Interviewer: What surface does this minibinder cover on its target, the Clp protease adapter ClpS from Kocuria?

The target sequence is MVSQSAQNLPVASESAAETSPESAPSSDVGLLERPTEDTPWRVIVWNDPVNLMSYVTYVFRAHFHYSESKARSLMMAVHQDGKAVVFTGGREEAERHTSAMHGYGLWATFDKDGG

The starting binder is MTEEEIDRIIALLRERGEDDPEIIEQFRDKLREMREQGDLLSAEEVEELVRLEPPEMMRRLRPALLKAMRERARAAQ

Co-folded model of the target and the binder:
Amino acid sequence: MVSQSAQNLPVASESAAETSPESAPSSDVGLLERPTEDTPWRVIVWNDPVNLMSYVTYVFRAHFHYSESKARSLMMAVHQDGKAVVFTGGREEAERHTSAMHGYGLWATFDKDGG
Amino acid sequence: MTEEEIDRIIALLRERGEDDPEIIEQFRDKLREMREQGDLLSAEEVEELVRLEPPEMMRRLRPALLKAMRERARAAQ
Repeated sequence: MVSQSAQNLPVASESAAETSPESAPSSDVGLLERPTEDTPWRVIVWNDPVNLMSYVTYVFRAHFHYSESKARSLMMAVHQDGKAVVFTGGREEAERHTSAMHGYGLWATFDKDGG
Repeated sequence: MTEEEIDRIIALLRERGEDDPEIIEQFRDKLREMREQGDLLSAEEVEELVRLEPPEMMRRLRPALLKAMRERARAAQ
């Protein structure tokens, strides 16, 4: 019977209708175009015994601006596991980072995540 | 290069801020590998190199490290 005067108190109008119109162009093509476009590209640095662990740490800090803690973790993965994923993102960025790693003298590749 | 010279180089690394035991152990092993191939760099040369900025140090050190690794891989076949 009673709700106290709650009829007029709230000003919050809040619909919770979430709409997400994905405006994709209509598909007049594209039978097999897509599974890999949403997967980020990754840059992998491989263990190369000629490079000192301290140097690998330095490169990750200097190029990616990672914290010392993150750079050492990635370096340890390179040293102990044989490789580490040091970057994920778009293909052009991954390619540029891979080239930069080569410029530092590290062994690096990039590929689609999952490959 | 003697073990005493290697210890002095390691002390220099620690003086410059490196205290991670695995990093220090790796560097010690690399110095021993270079020694096995006839001291590809002298202790004095290595001491000078570890005072440089890391890219310059590696640029000068890498050829000796590569040679030591290649000769060790051949001897192991």

Designer: It covers a largely hydrophobic loop of the target, P49 to L52, and the neighbouring helices. Binder helix 2 lies against target L52, M53 and S54, while helix 4 covers V50, Y55 and Y58. An acidic binder loop faces target R72. Every structure here, and every gain, loss or tie, is a computed estimate rather than a measurement.

Interviewer: The first step is I23S+K30R, in helix 2. I23 rests on target M53, S54 and M75, and K30 hydrogen-bonds to the P49 backbone.

Designer: It ranks better and becomes the running best. S23 touches only target S54, R30 lies against L52, and binder P55 gains target Y104, although binder E18 loses its salt bridge to R72. A smaller residue at 23 may let the helix settle, but either substitution could be responsible.

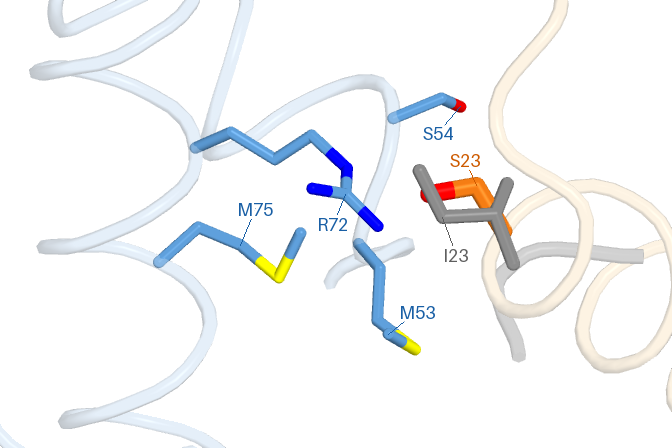
I23S near target M53, S54, R72 and M75, with the old side chain gray, the new one orange and the target blue. The close-ups each come from a single predicted structure, whose polar contacts are dashed; only those that persist from model to model count as bonds in the text.

Interviewer: What about E22R+M57L? E22 contacts target M76, and M57, in helix 4, grazes L52.

Designer: That ranks far worse, with no reliable binding mode predicted. An arginine near target R72 might be repelled, though M57L could also contribute.

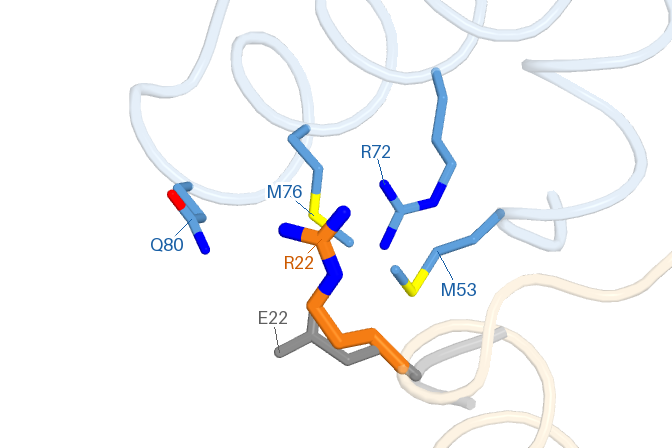
E22R overlaid on the earlier pose, with target M53, R72, M76 and Q80.

Interviewer: In F27Y+L65F, the old residues sit on target L52 and V50, respectively.

Designer: The pair ranks worse. Y27 keeps L52 and hydrogen-bonds to target S54, while F65 moves from V50 to L52. Binder E18 and E22 lose their packing, perhaps outweighing the new bond.

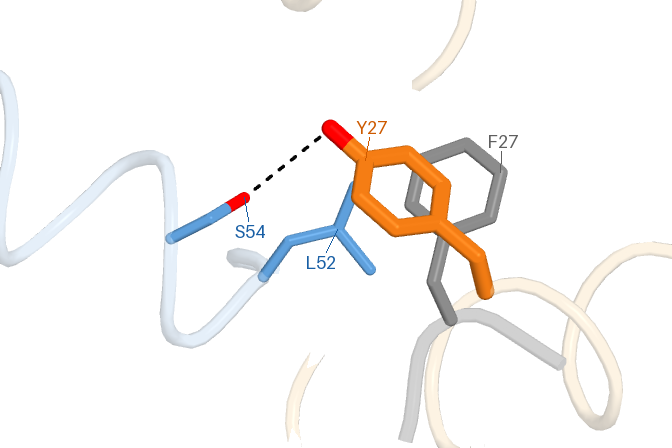
F27Y beside target L52 and S54.

Interviewer: And S23I+R30Y, where S23 touches target S54 and R30 touches L52?

Designer: It ranks far worse, and its placement is uncertain. The starting design accommodates I23, so I suspect the tyrosine or the combination.

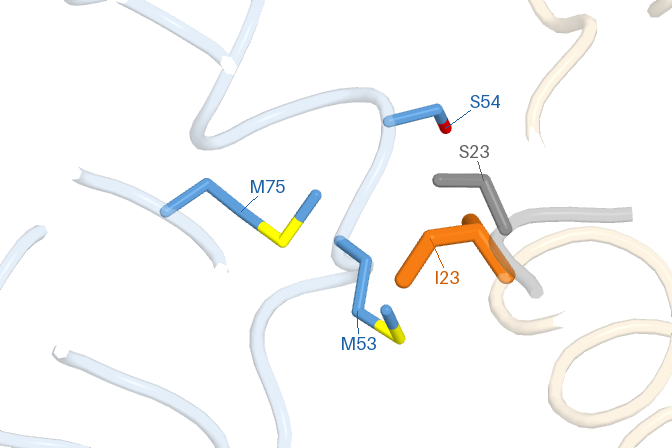
S23I overlaid on the earlier pose, with target M53, S54 and M75.

Interviewer: D20E+F27Y alters a loop residue lying against target R72 and the ring on L52.

Designer: The result ranks far worse. E20 forms a salt bridge with R72 and Y27 stays on L52, but binder S23 and R30 lose their contacts. Helix 2 may be seated less well.

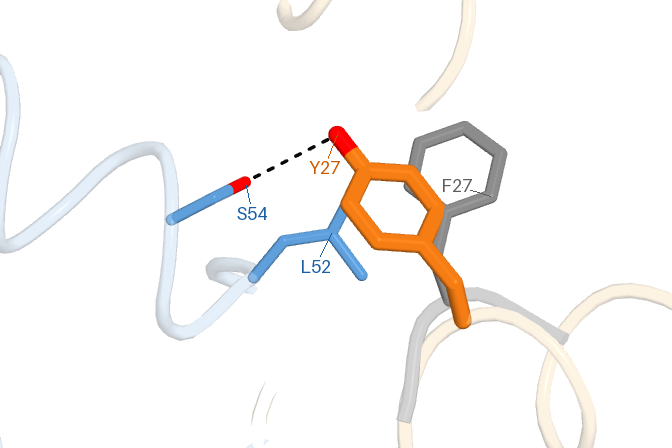
F27Y with target L52 and S54.

Interviewer: How does R62E+L66H fare in helix 4? Both old residues touch target V50, and R62 hydrogen-bonds to N51.

Designer: It ranks worse. E62 keeps V50 but loses the hydrogen bond, and H66 only brushes V50. Both losses plausibly loosen the hold on this loop.

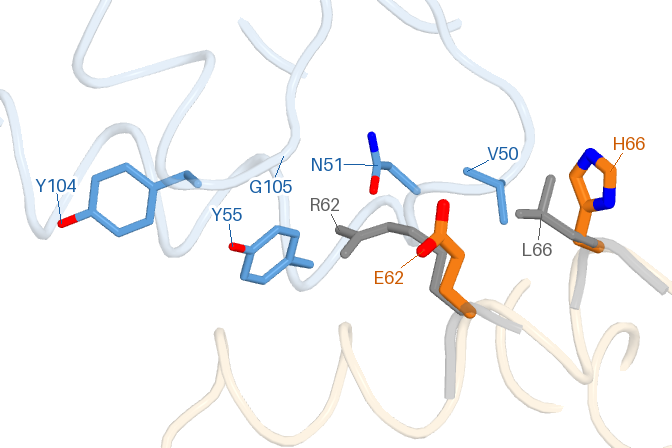
R62E+L66H with target V50, N51, Y55, Y104 and G105.

Interviewer: Take Q26V+L66V. Q26, in helix 2, lies on target L52 and M53 and hydrogen-bonds to the M53 backbone. L66 covers V50.

Designer: This one ranks far worse. V66 still reaches V50, but V26 makes no lasting contact, and neighbouring contacts rearrange. Valine is short and has no side-chain amide for that bond, a likely cost.

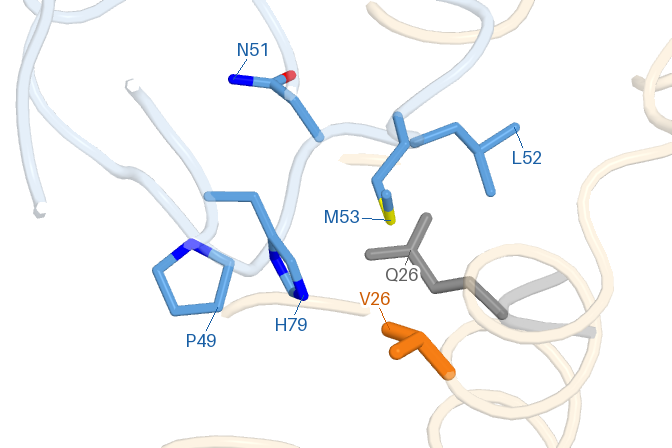
Q26V with target P49, N51, L52, M53 and H79.

Interviewer: What of M58F+R62A? Binder M58 sits against target L52 and Y55, and R62 engages V50 and N51.

Designer: They rank far worse, without a dependable pose. A rigid ring may not fit where flexible methionine does, and alanine cannot supply arginine's hydrogen bond.

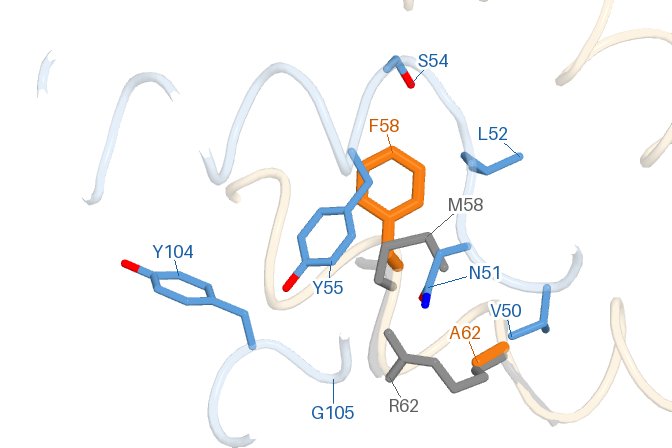
M58F+R62A overlaid on the earlier pose, with target V50, N51, L52, S54, Y55, Y104 and G105.

Interviewer: R30L+L65F replaces side chains resting on target L52 and V50, respectively.

Designer: The design ranks far worse. F65 touches both, but L30 only skims target P49 and L52, and binder E22 leaves M76. Leucine may lack arginine's reach.

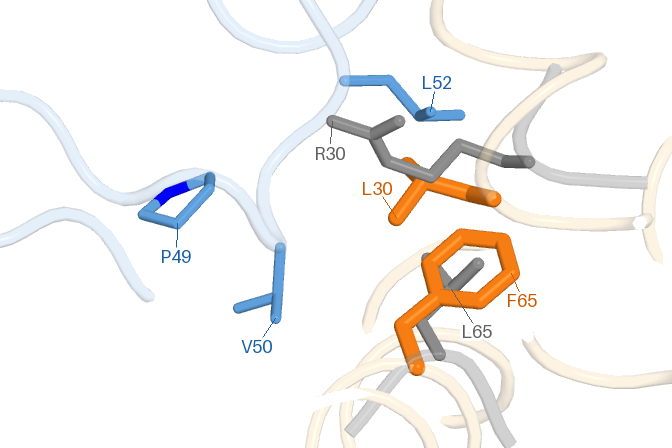
L65F and R30L with target P49, V50 and L52.

Interviewer: With Q26R+R30F, both old residues touch target L52, and Q26 bonds to the M53 backbone.

Designer: It ranks far worse, and no trustworthy complex emerges. Two bulkier replacements a helical turn apart might crowd L52.

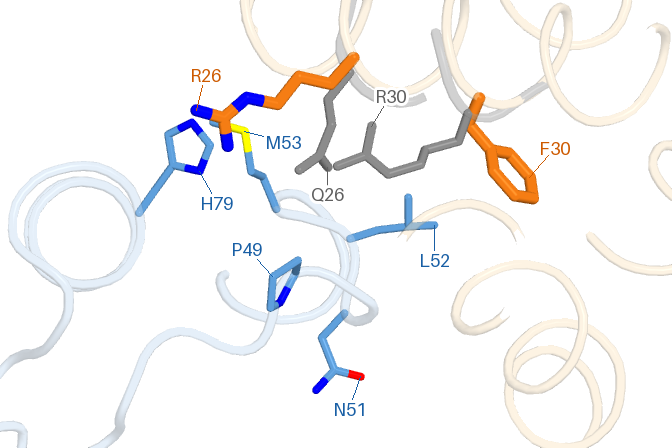
Q26R+R30F overlaid on the earlier pose, with target P49, N51, L52, M53 and H79.

Interviewer: And S23I+Q26N, changing the contact with target S54 and the amide bonded to M53?

Designer: That also ranks far worse, with the docking unresolved. Asparagine keeps the amide but is one carbon shorter, so it may miss the backbone. Its effect can't be separated from isoleucine's.

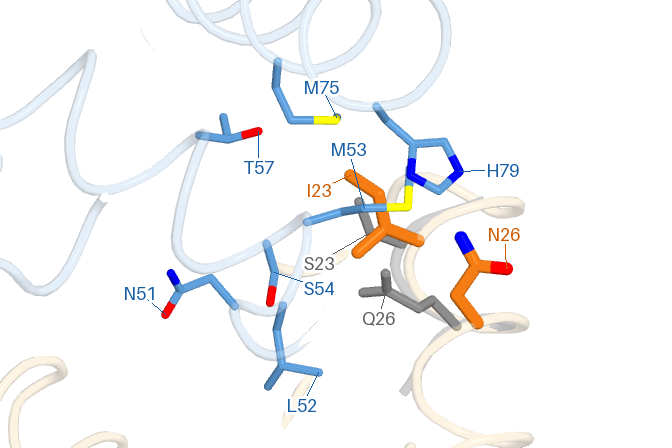
S23I+Q26N overlaid on the earlier pose, with target N51, L52, M53, S54, T57, M75 and H79.

Interviewer: Q26F+P54N changes that glutamine on target L52 and M53, plus binder P54, which in helix 4 lies against target Y55 and Y58.

Designer: It ranks far worse and has no convincing placement. Phenylalanine cannot make the side-chain hydrogen bond, and asparagine probably suits the tyrosine rings less than proline does.

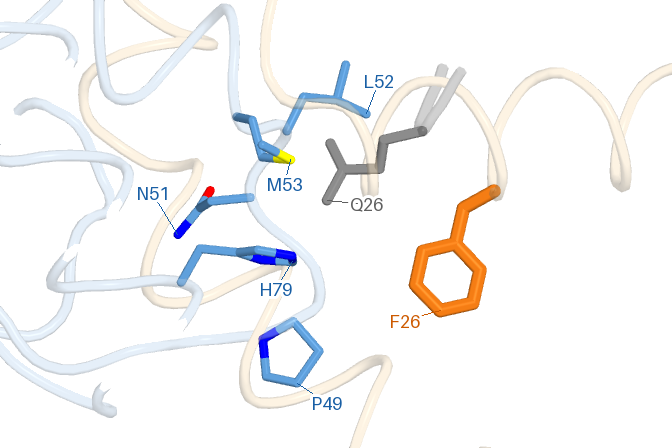
Q26F overlaid on the earlier pose, with target P49, N51, L52, M53 and H79.

Interviewer: What happens with S23Q+R30W, at the contacts with target S54 and L52?

Designer: The variant ranks far worse. Its pose is too uncertain to read, though added bulk could hold helix 2 off the surface.

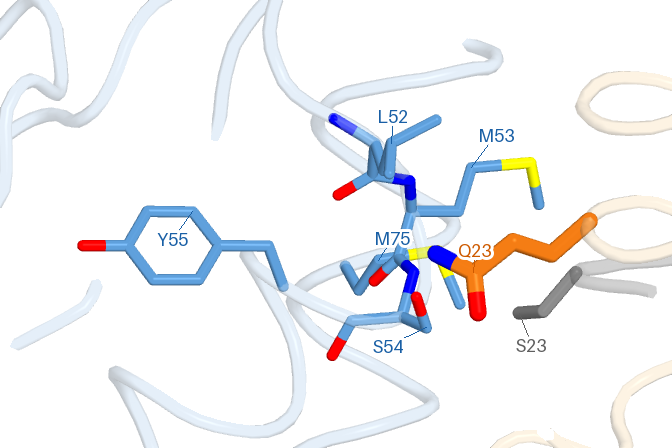
S23Q overlaid on the earlier pose, with target L52, M53, S54, Y55 and M75.

Interviewer: Consider Q26L+P55H. Q26 holds target L52 and M53, and binder P55, in helix 4, meets target Y55, Y58 and Y104.

Designer: Together they rank far worse. L26 merely grazes target H79. H55 keeps Y104 and bonds to the G103 backbone, but leaves the other two tyrosines. Binder E18 gains hydrogen bonds to target S54, apparently too little compensation.

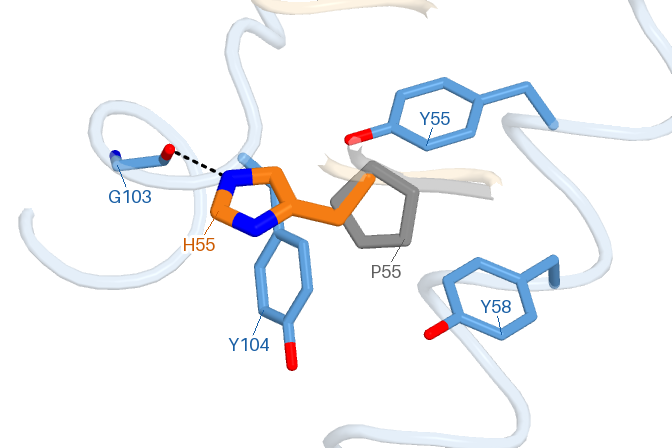
P55H with target Y55, Y58, G103 and Y104.

Interviewer: In E18A+S23T, both old residues touch target S54, E18 from the loop.

Designer: This ranks far worse. T23 adds a bond to the S54 backbone, but A18 hardly reaches S54, and binder E22 and R30 lose M76 and L52. Either change might unsettle helix 2.

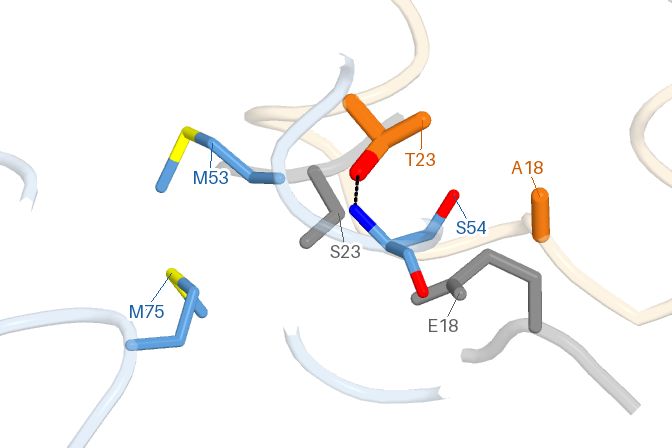
S23T and E18A with target M53, S54 and M75.

Interviewer: And E18D+F27W? E18 touches target S54, and F27 rests on L52.

Designer: It ranks better, so both substitutions join the running best. D18 keeps S54, W27 keeps L52 while hydrogen-bonding to S54, and binder L65 gains L52. Tryptophan's broad ring and NH seem suited to this mixed surface. Still, Y27 can make that bond in a design that ranks worse, and D18 may share the credit.

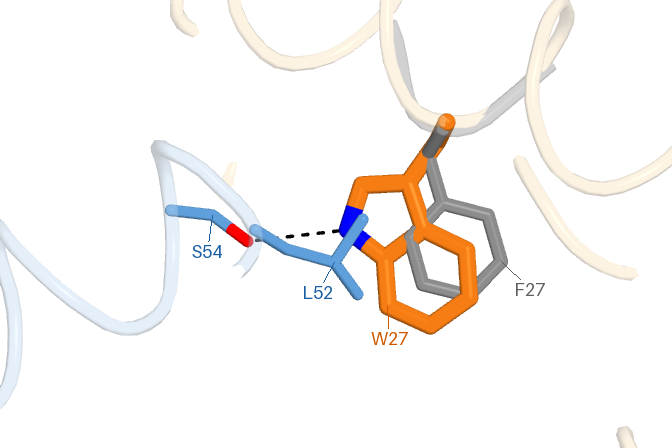
F27W beside target L52 and S54.

Interviewer: From there, Q26D+W27Y alters two residues on target L52, bonded respectively to the M53 backbone and S54.

Designer: It ranks far worse, and the binder shifts. D26 bonds to target H79 and Y27 to the V50 backbone, while helix 4 loses several contacts. The original bonds may help keep the binder aligned.

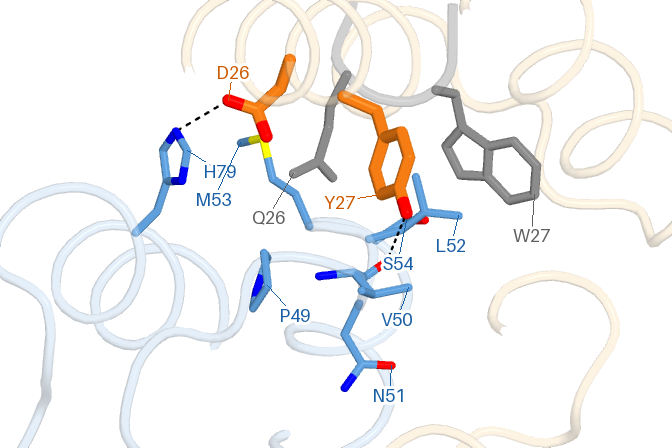
Q26D+W27Y with target P49, V50, N51, L52, M53, S54 and H79.

Interviewer: What about R30V+P54W? R30 lies on target L52, and binder P54 on target Y55 and Y58.

Designer: The combination ranks far worse. V30 scarcely meets L52. W54 keeps both tyrosines and adds target S54, but binder P55 loses target Y55 and Y104, perhaps displaced by its larger neighbour.

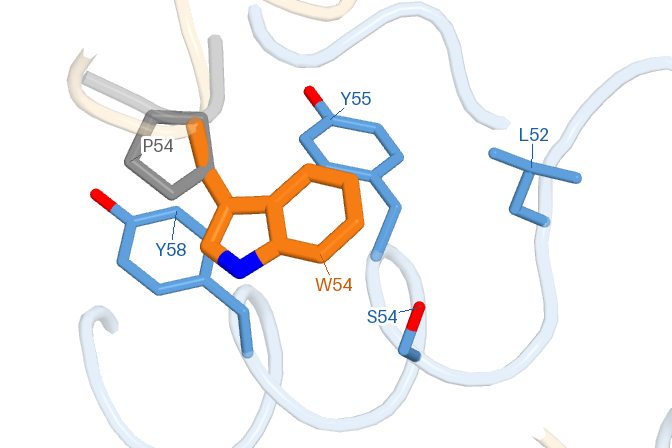
P54W with target L52, S54, Y55 and Y58.

Interviewer: And S23L+P54M, where S23 touches target S54 and the proline touches Y55 and Y58?

Designer: It ranks far worse. L23 adds target M53 and M54 adds S54, yet binder D18 loses S54, and binder P55 again loses target Y55 and Y104. Larger side chains seem to gain contacts at their neighbours' expense.

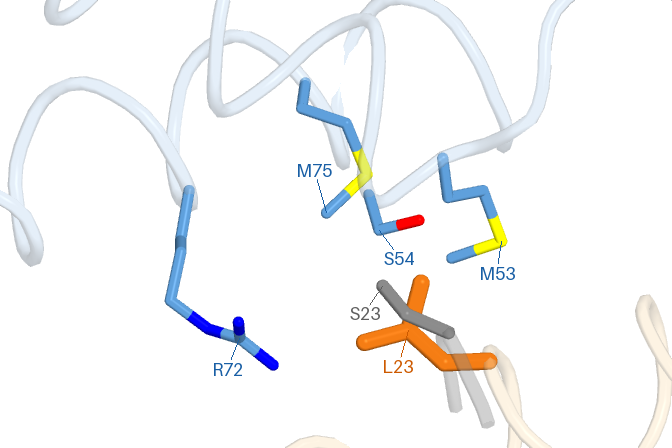
S23L with target M53, S54, R72 and M75.

Interviewer: Which design comes out best overall?

Designer: The one carrying E18D+I23S+F27W+K30R. It ranks far better than the start, and its interface is predicted with confidence.

Its sequence is MTEEEIDRIIALLRERGDDDPESIEQWRDRLREMREQGDLLSAEEVEELVRLEPPEMMRRLRPALLKAMRERARAAQ

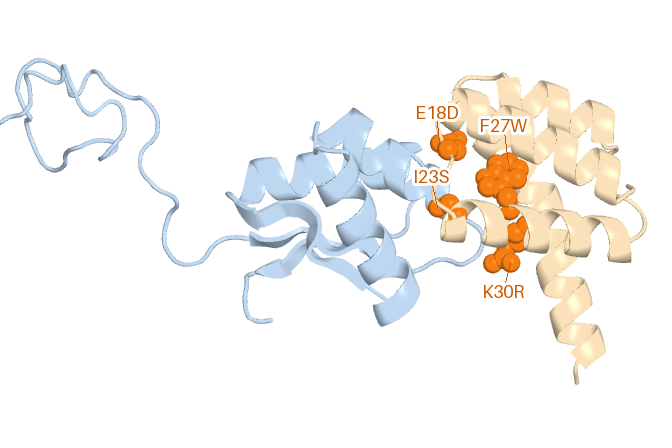
The whole final complex, with the target pale blue, the binder pale orange and side chains that differ from the start as orange spheres.

Interviewer: So what does this target want from a binder?

Designer: The predictions favor enclosing target L52 between two helices. Helix 2 supplies a glutamine at 26 for the M53 backbone, a tryptophan at 27 for L52 and S54, a long arginine at 30 and a small serine at 23. In helix 4, compact prolines at 54 and 55 meet the target's tyrosines, and flexible M58 lies on L52 and Y55. Binder R62 bonds to target N51 and the Y104 backbone, while hydrophobic L65, L66 and M69 cover V50. At the edge, binder D18 touches target S54, D20 pairs with R72 and E22 rests on M76.

The predictions discourage replacing Q26 or the prolines, enlarging 23, putting tyrosine at 27, and using aromatic or short hydrophobic residues at 30. Because the substitutions come in pairs, each preference is an inference. An added contact appears to be worth little when it costs the surrounding ones.